A tyrosine with acidic neighbours on either side marks one end of the binding site on this cobalamin-binding protein from Methanosarcinaceae. From there the site spreads over several helices, mixing leucines, isoleucines and methionines with charged side chains.

The target sequence: MNKNYMLEKLIDVVVKGDKYTAPDIANEALGEGIDPYEAIVNGLSKGMSILGNKYDNGEAYVPDLLLGTDAMYAGMDVLNPYLKVEDTNQSDTVVLGVIEGDIHDIGKSLVKTMVSISDFNVIDLGADVSPEDFVETAKEYGAKAISISSLMTTTMSGMETVIDILHEKDLRDSVKVIVGGAPVTEKFANKIGADSTQPDASKAASWLASNIK

The starting design, a 67-residue minibinder that meets the target with two helices: SDEELVKGSMGFIKDLILSGISAYTSGEISDAEVQAIIDFYFPLYERVAVVRKIAKRRDEEAEAAAN

The two are predicted to dock like this:
Amino acid sequence: MNKNYMLEKLIDVVVKGDKYTAPDIANEALGEGIDPYEAIVNGLSKGMSILGNKYDNGEAYVPDLLLGTDAMYAGMDVLNPYLKVEDTNQSDTVVLGVIEGDIHDIGKSLVKTMVSISDFNVIDLGADVSPEDFVETAKEYGAKAISISSLMTTTMSGMETVIDILHEKDLRDSVKVIVGGAPVTEKFANKIGADSTQPDASKAASWLASNIK
Amino acid sequence: SDEELVKGSMGFIKDLILSGISAYTSGEISDAEVQAIIDFYFPLYERVAVVRKIAKRRDEEAEAAAN
Repeated sequence: MNKNYMLEKLIDVVVKGDKYTAPDIANEALGEGIDPYEAIVNGLSKGMSILGNKYDNGEAYVPDLLLGTDAMYAGMDVLNPYLKVEDTNQSDTVVLGVIEGDIHDIGKSLVKTMVSISDFNVIDLGADVSPEDFVETAKEYGAKAISISSLMTTTMSGMETVIDILHEKDLRDSVKVIVGGAPVTEKFANKIGADSTQPDASKAASWLASNIK
Repeated sequence: SDEELVKGSMGFIKDLILSGISAYTSGEISDAEVQAIIDFYFPLYERVAVVRKIAKRRDEEAEAAAN
């Protein structure tokens, strides 16, 4: 077994952006007994570091980074199932969903994504989520925040019900409540006693990062 | 360090996702286009985030052993 040779092949496949070869190289590394952790860190991630340096120096461009990312993704598909995961999650938990009687939309998908990449542990309840389920899930997982979306004025009263249940269970002070969606105004959010409403997913994630981290 | 290498990889993936969301927010791309970007790159981001946590723990253990 030549570990350095296999790591160099993994580096090279990412630097070259060869997503079609990356799975074969990753499988070969596994067959040679290379630790999947080592293959990812000192192979795939090292390759991305080299590309990143080339980009910073003007020697590579955005298309090169996209191709490298695609190659890394292809290699990770092979290696990830063999990675041993032992750490407890230390990220603060956010429970999010669309209020009862309402439907999933791109806005909730964006909030989930922006919150997740801001180093939160996201529990996504989906759509048509009862006020009770928001609170019970937040309690079960020790969530620091609940994010509630509504697309229709007729379902917005459910947001107030979530806040009412938090008060009834003596949980209101332990959980931040952020509300959003097209019909939700700052006046409404203030009226029901929500902690915040933000005009888009990026601002919602920023507010959470500033107020519960 | 191992964590720094992994954080670099996460940064590039995150920047691709953020660029897509920014383009969507400014009206440059459609709902379907931003969702496609998220569907493709977000699972990779999540996988690499797990590796970053492992790398952090291993770096801390190595530093503790050196002391």

Every structure here is modelled, and every effect on binding comes from computation rather than experiment. Substitutions are always in the binder, and each variant is compared with the parent sequence, the best design up to that point.

Problem: Val48, in the second helix, grazes the target's Met72 and Met76, while Lys53 just reaches its Ser91. What do Val48Leu and Lys53Pro do together?

Solution: Predicted affinity increases, and this variant becomes the parent sequence. Both new residues touch the target only lightly, but elsewhere the binder's Asp2 gains a hydrogen bond to target Asn42 and its Phe12 meets target Tyr55. A shift in how the binder sits may be responsible, though neither substitution can be credited alone.

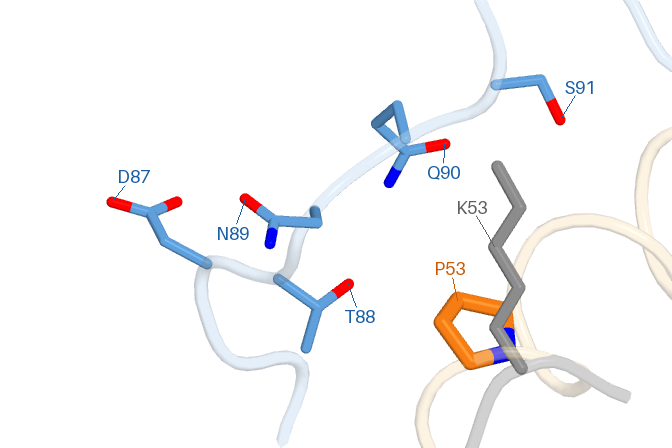
Lys53Pro near Thr88, Asn89 and Ser91, with the old side chain in gray, the new one in orange and target residues in blue. Each close-up shows one of several predicted models, with close polar atoms joined by dashes; the text goes by what most predictions agree on, which may be fewer bonds.

Problem: Ser9, in the first helix, hydrogen-bonds to the backbone and side chain of target Ser45. How does Ser9Leu fare?

Solution: Predicted affinity increases greatly, and the substitution is carried forward. Leu9 rests against the target's Ser45, Met48 and Met72. Burying a hydrophobic side chain beside these methionines probably outweighs the lost hydrogen bonds, which water can also supply.

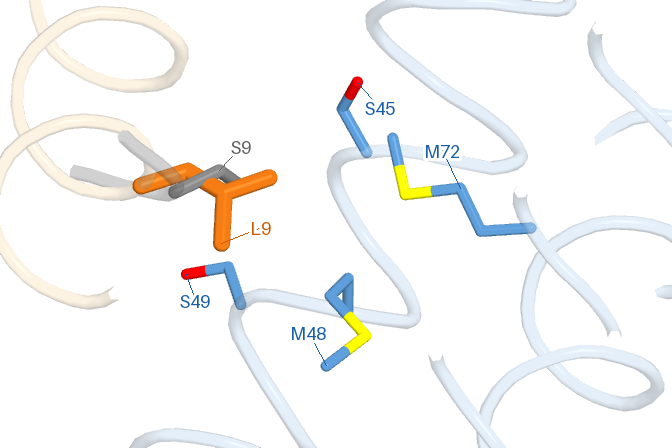
Ser9Leu beside target Ser45, Met48, Ser49 and Met72.

Problem: Late in the second helix, Ile54 lies against target Tyr37 and Leu83, and Arg57 forms a salt bridge with target Glu86. What follows from Ile54Trp with Arg57Tyr?

Solution: Predicted affinity decreases sharply, so the parent sequence stands. Trp54 keeps target Tyr37 but trades Leu83 for Val85, and Tyr57 finds no lasting partner. The extra bulk, the missing charge or both could be to blame.

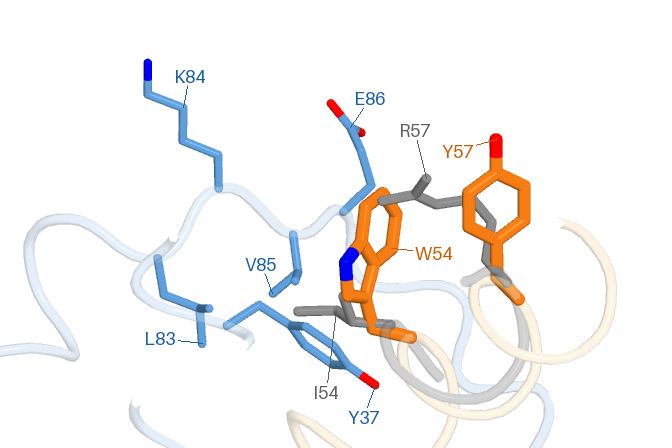
Ile54Trp and Arg57Tyr with target Tyr37, Leu83, Val85 and Glu86.

Problem: Phe40, in the second helix, covers target Leu66, Thr69 and Asp70, and its backbone hydrogen-bonds to target Tyr73. What is the effect of Phe40Leu?

Solution: Predicted affinity is about the same, and the substitution is not kept. Leu40 retains the Thr69 contact and the backbone bond, suggesting that the aromatic ring adds little.

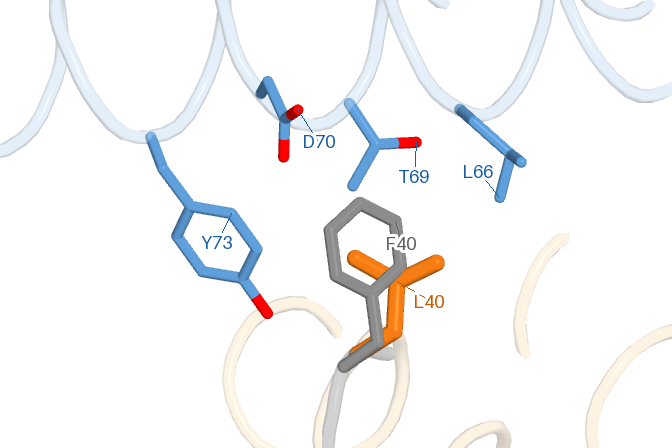
Phe40Leu against target Leu66, Thr69, Asp70 and Tyr73.

Problem: The binder's Asp2 hydrogen-bonds to target Tyr37 and Asn42, close to the like charge of Glu38. Its Leu44 sits against target Met72 and Tyr73. What happens with Asp2Glu and Leu44Arg?

Solution: There is a large decrease in predicted affinity, and the variant is dropped. No reliable bound arrangement emerges, so new contacts are unknown. A longer acid might misplace the hydrogen bonds, or arginine might bring charge into a hydrophobic spot.

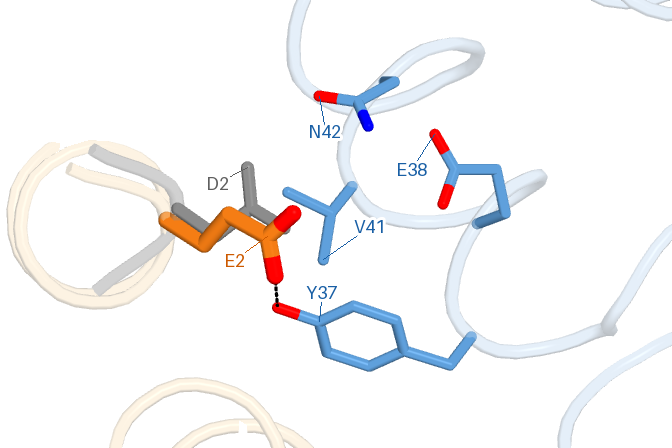
Asp2Glu near target Tyr37, Glu38, Val41 and Asn42.

Problem: Alongside those hydrogen bonds, Asp2 leans on target Val41. What does Asp2Tyr do by itself?

Solution: Predicted affinity decreases steeply, and aspartate stays. Again the binder cannot be placed with confidence. The first helix may need a short hydrogen-bond acceptor at its start, even with the target's Glu38 nearby.

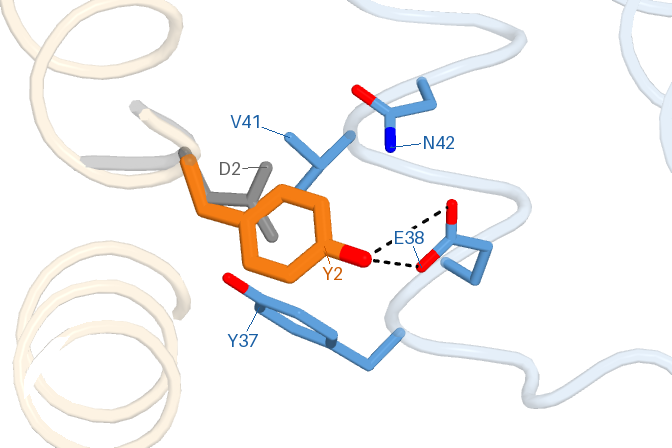
Asp2Tyr near target Tyr37, Glu38, Val41 and Asn42.

Problem: Tyr24, late in the first helix, contacts target Ile106 and Leu110. How does removing its hydroxyl with Tyr24Phe play out?

Solution: Predicted affinity decreases, so tyrosine remains. Phe24 touches the same residues, and the contacts do not explain the loss.

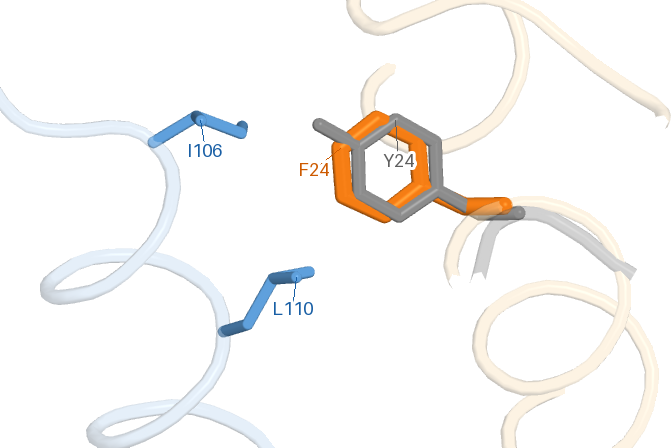
Tyr24Phe beside target Ile106 and Leu110.

Problem: Ile54 spans the target's Tyr37 and Leu83. What comes of Ile54Ser?

Solution: A large decrease in predicted affinity leaves the parent sequence in place. The modelled binding position is uncertain, but a small polar serine probably cannot replace isoleucine's hydrophobic packing.

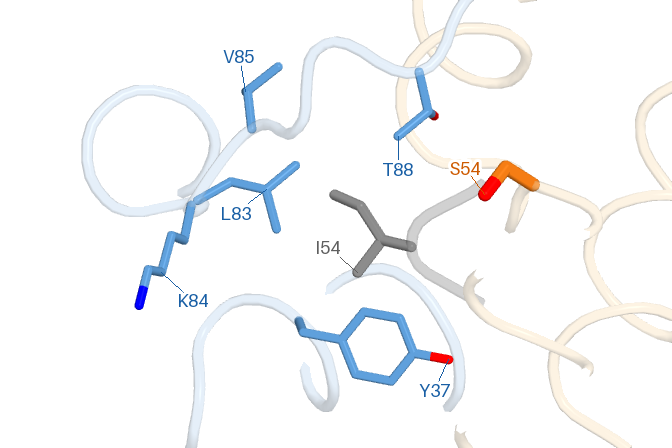
Ile54Ser, laid onto the parent sequence's pose, with target Tyr37, Leu83 and Val85.

Problem: Asp15, in the first helix, has no consistent target contact, while Phe42, in the second, meets target Ser116 and Ile117. What do Asp15Arg and Phe42Leu bring?

Solution: Predicted affinity increases, and both substitutions join the parent sequence. Arg15 forms a salt bridge with target Asp56, and Leu42 settles against target Thr113 and Ser116. The binder's Tyr45 and Arg57 also gain polar links to target Asp119 and Asp87, respectively. Better charge pairing is a plausible cause, but leucine's share cannot be separated from it.

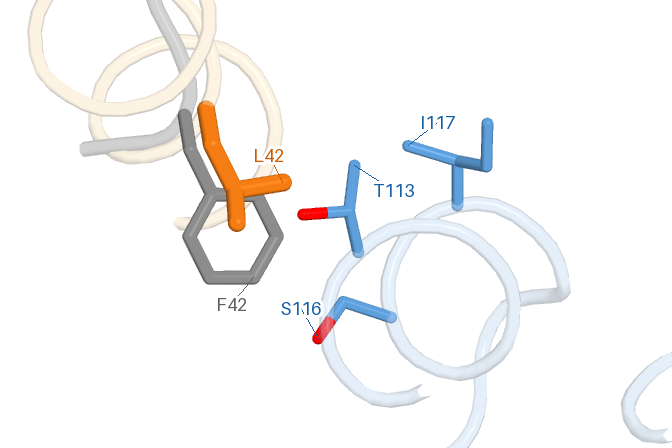
Phe42Leu with target Thr113, Ser116 and Ile117.

Problem: Ser30, in the loop between the helices, has no regular target partner, and Phe40 still covers target Leu66, Thr69 and Asp70. What about Ser30Asn with Phe40Leu?

Solution: Predicted affinity hardly moves, and neither is adopted. Asn30 remains unengaged, while Leu40 keeps all of phenylalanine's partners except Asp70. Leucine again seems an adequate stand-in.

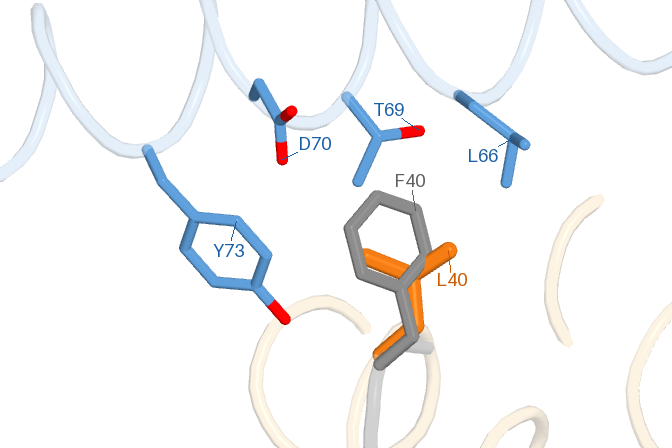
Phe40Leu among target Leu66, Thr69, Asp70 and Tyr73.

Problem: Neither Thr25 in the first helix nor Ile37 in the second steadily touches the target. How do Thr25Glu and Ile37Val turn out?

Solution: Predicted affinity is essentially unchanged, and the parent sequence is retained. The replacements make no lasting contacts either, which probably explains the result.

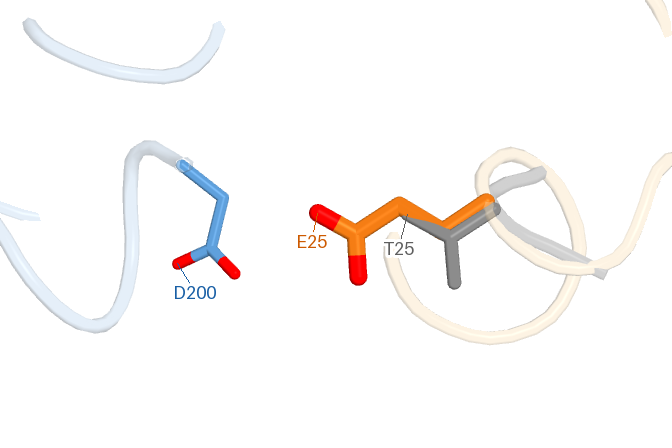
Thr25Glu shown with target Asp200.

Problem: Leu18, in the first helix, presses on target Met114 and Ile117, and Phe40 borders target Asp70. What is the result of Leu18Ile with Phe40Lys?

Solution: Predicted affinity stays about level, and the pair is set aside. Ile18 keeps leucine's partners, while Lys40 lies along target Leu66 and Thr69 and forms a salt bridge with Asp70. That bridge may only repay the cost of stripping water from the charges.

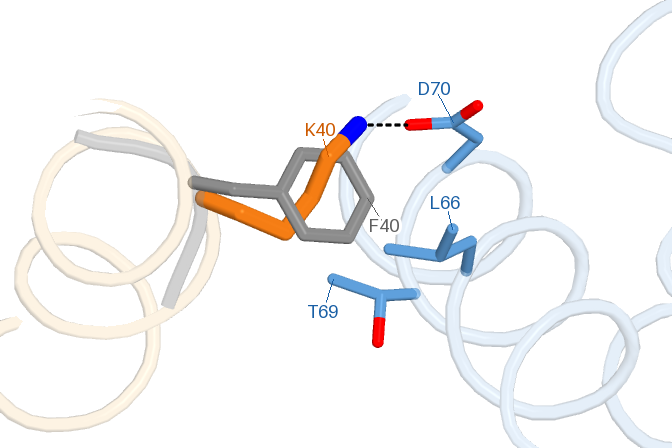
Phe40Lys beside target Leu66, Thr69 and Asp70.

Problem: Phe12, in the first helix, nestles among target Gly52, Tyr55, Asp56 and Leu65, while Phe40 faces target Leu66, Thr69 and Asp70. Where do Phe12Asn and Phe40Tyr lead?

Solution: Predicted affinity decreases, and both phenylalanines stay. Tyr40 adds hydrogen bonds to target Asp70 and the Leu66 backbone, but Asn12 loses its hold on the target, and the binder's Arg15 loses its salt bridge. Since position 40 tolerates other substitutions, removing the ring at position 12 is the likelier cause.

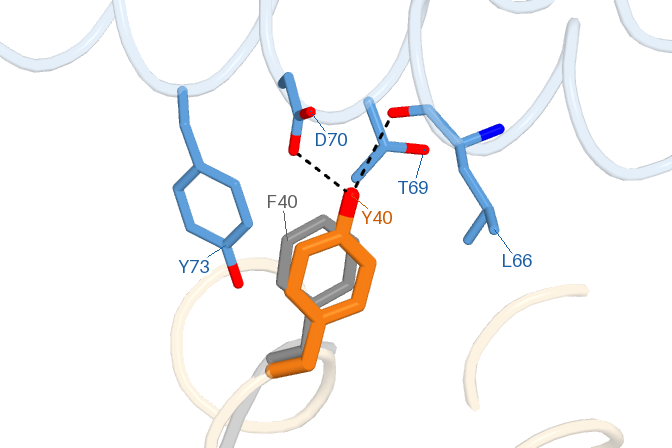
Phe40Tyr with target Leu66, Thr69, Asp70 and Tyr73.

Problem: Leu18 touches target Met114 and Ile117, and Val51, in the second helix, skims target Tyr37, Ile40, Val41 and Leu83. What do Leu18Val and Val51Leu change?

Solution: There is little difference in predicted affinity, so the parent sequence continues. Val18 no longer reaches target Ile117, whereas Leu51 fits against target Ile40 and Val41. A small loss and gain may cancel, or neither may matter much.

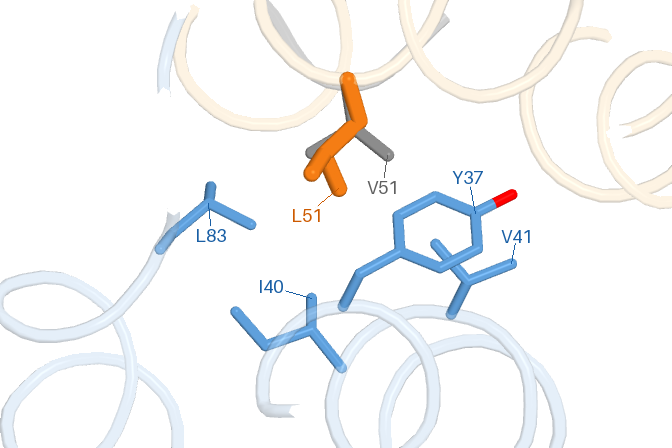
Val51Leu near target Tyr37, Ile40, Val41 and Leu83.

Problem: In the second helix, Asp31 contacts target Ile106 and Tyr41 rests on target Thr69. How does Asp31Ile with Tyr41Glu compare?

Solution: Predicted affinity decreases, and the variant is not kept. Ile31 still meets target Ile106, though the binder's Gln35 no longer does, and Glu41 only brushes target Leu66, Thr69 and Tyr73. Swapping a ring for an acid near the target's Asp70 may be the cost, but the two substitutions are not tested apart.

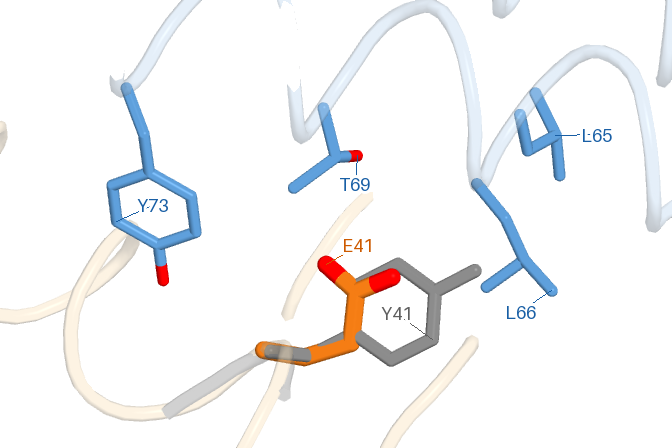
Tyr41Glu facing target Leu65, Leu66, Thr69 and Tyr73.

The best design overall carries Ser9Leu, Asp15Arg, Phe42Leu, Val48Leu and Lys53Pro, with far higher predicted affinity than the start and a confidently modelled interface.

Its sequence: SDEELVKGLMGFIKRLILSGISAYTSGEISDAEVQAIIDFYLPLYERLAVVRPIAKRRDEEAEAAAN

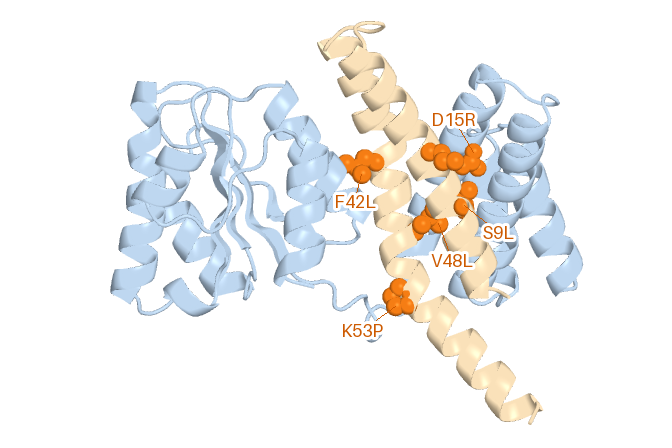
The whole final complex, with the target in pale blue, the binder in pale orange and side chains that differ from the start as orange spheres.

Against this target, the predictions favor a hydrophobic face along the binder's first helix. The clearest case is leucine at position 9, beside target Met48 and Met72. They also favor tyrosine over phenylalanine at 24 and, less directly, phenylalanine at 12. Around the target's Tyr37, they favor a short acid at binder position 2 and a medium-sized hydrophobe, isoleucine, at 54.

The target's acidic side chains pair with binder arginines at 15, 47, 57 and 58 in the final model, although no variant isolates their value. Position 40 appears permissive, and added polar bonds there come with no predicted gain.

The substitutions to avoid, by these predictions, are a bulky ring at 2 and a small polar residue at 9 or 54. Paired substitutions also cast suspicion on asparagine at 12, charge at 41 or 44, and large aromatics at 54 and 57.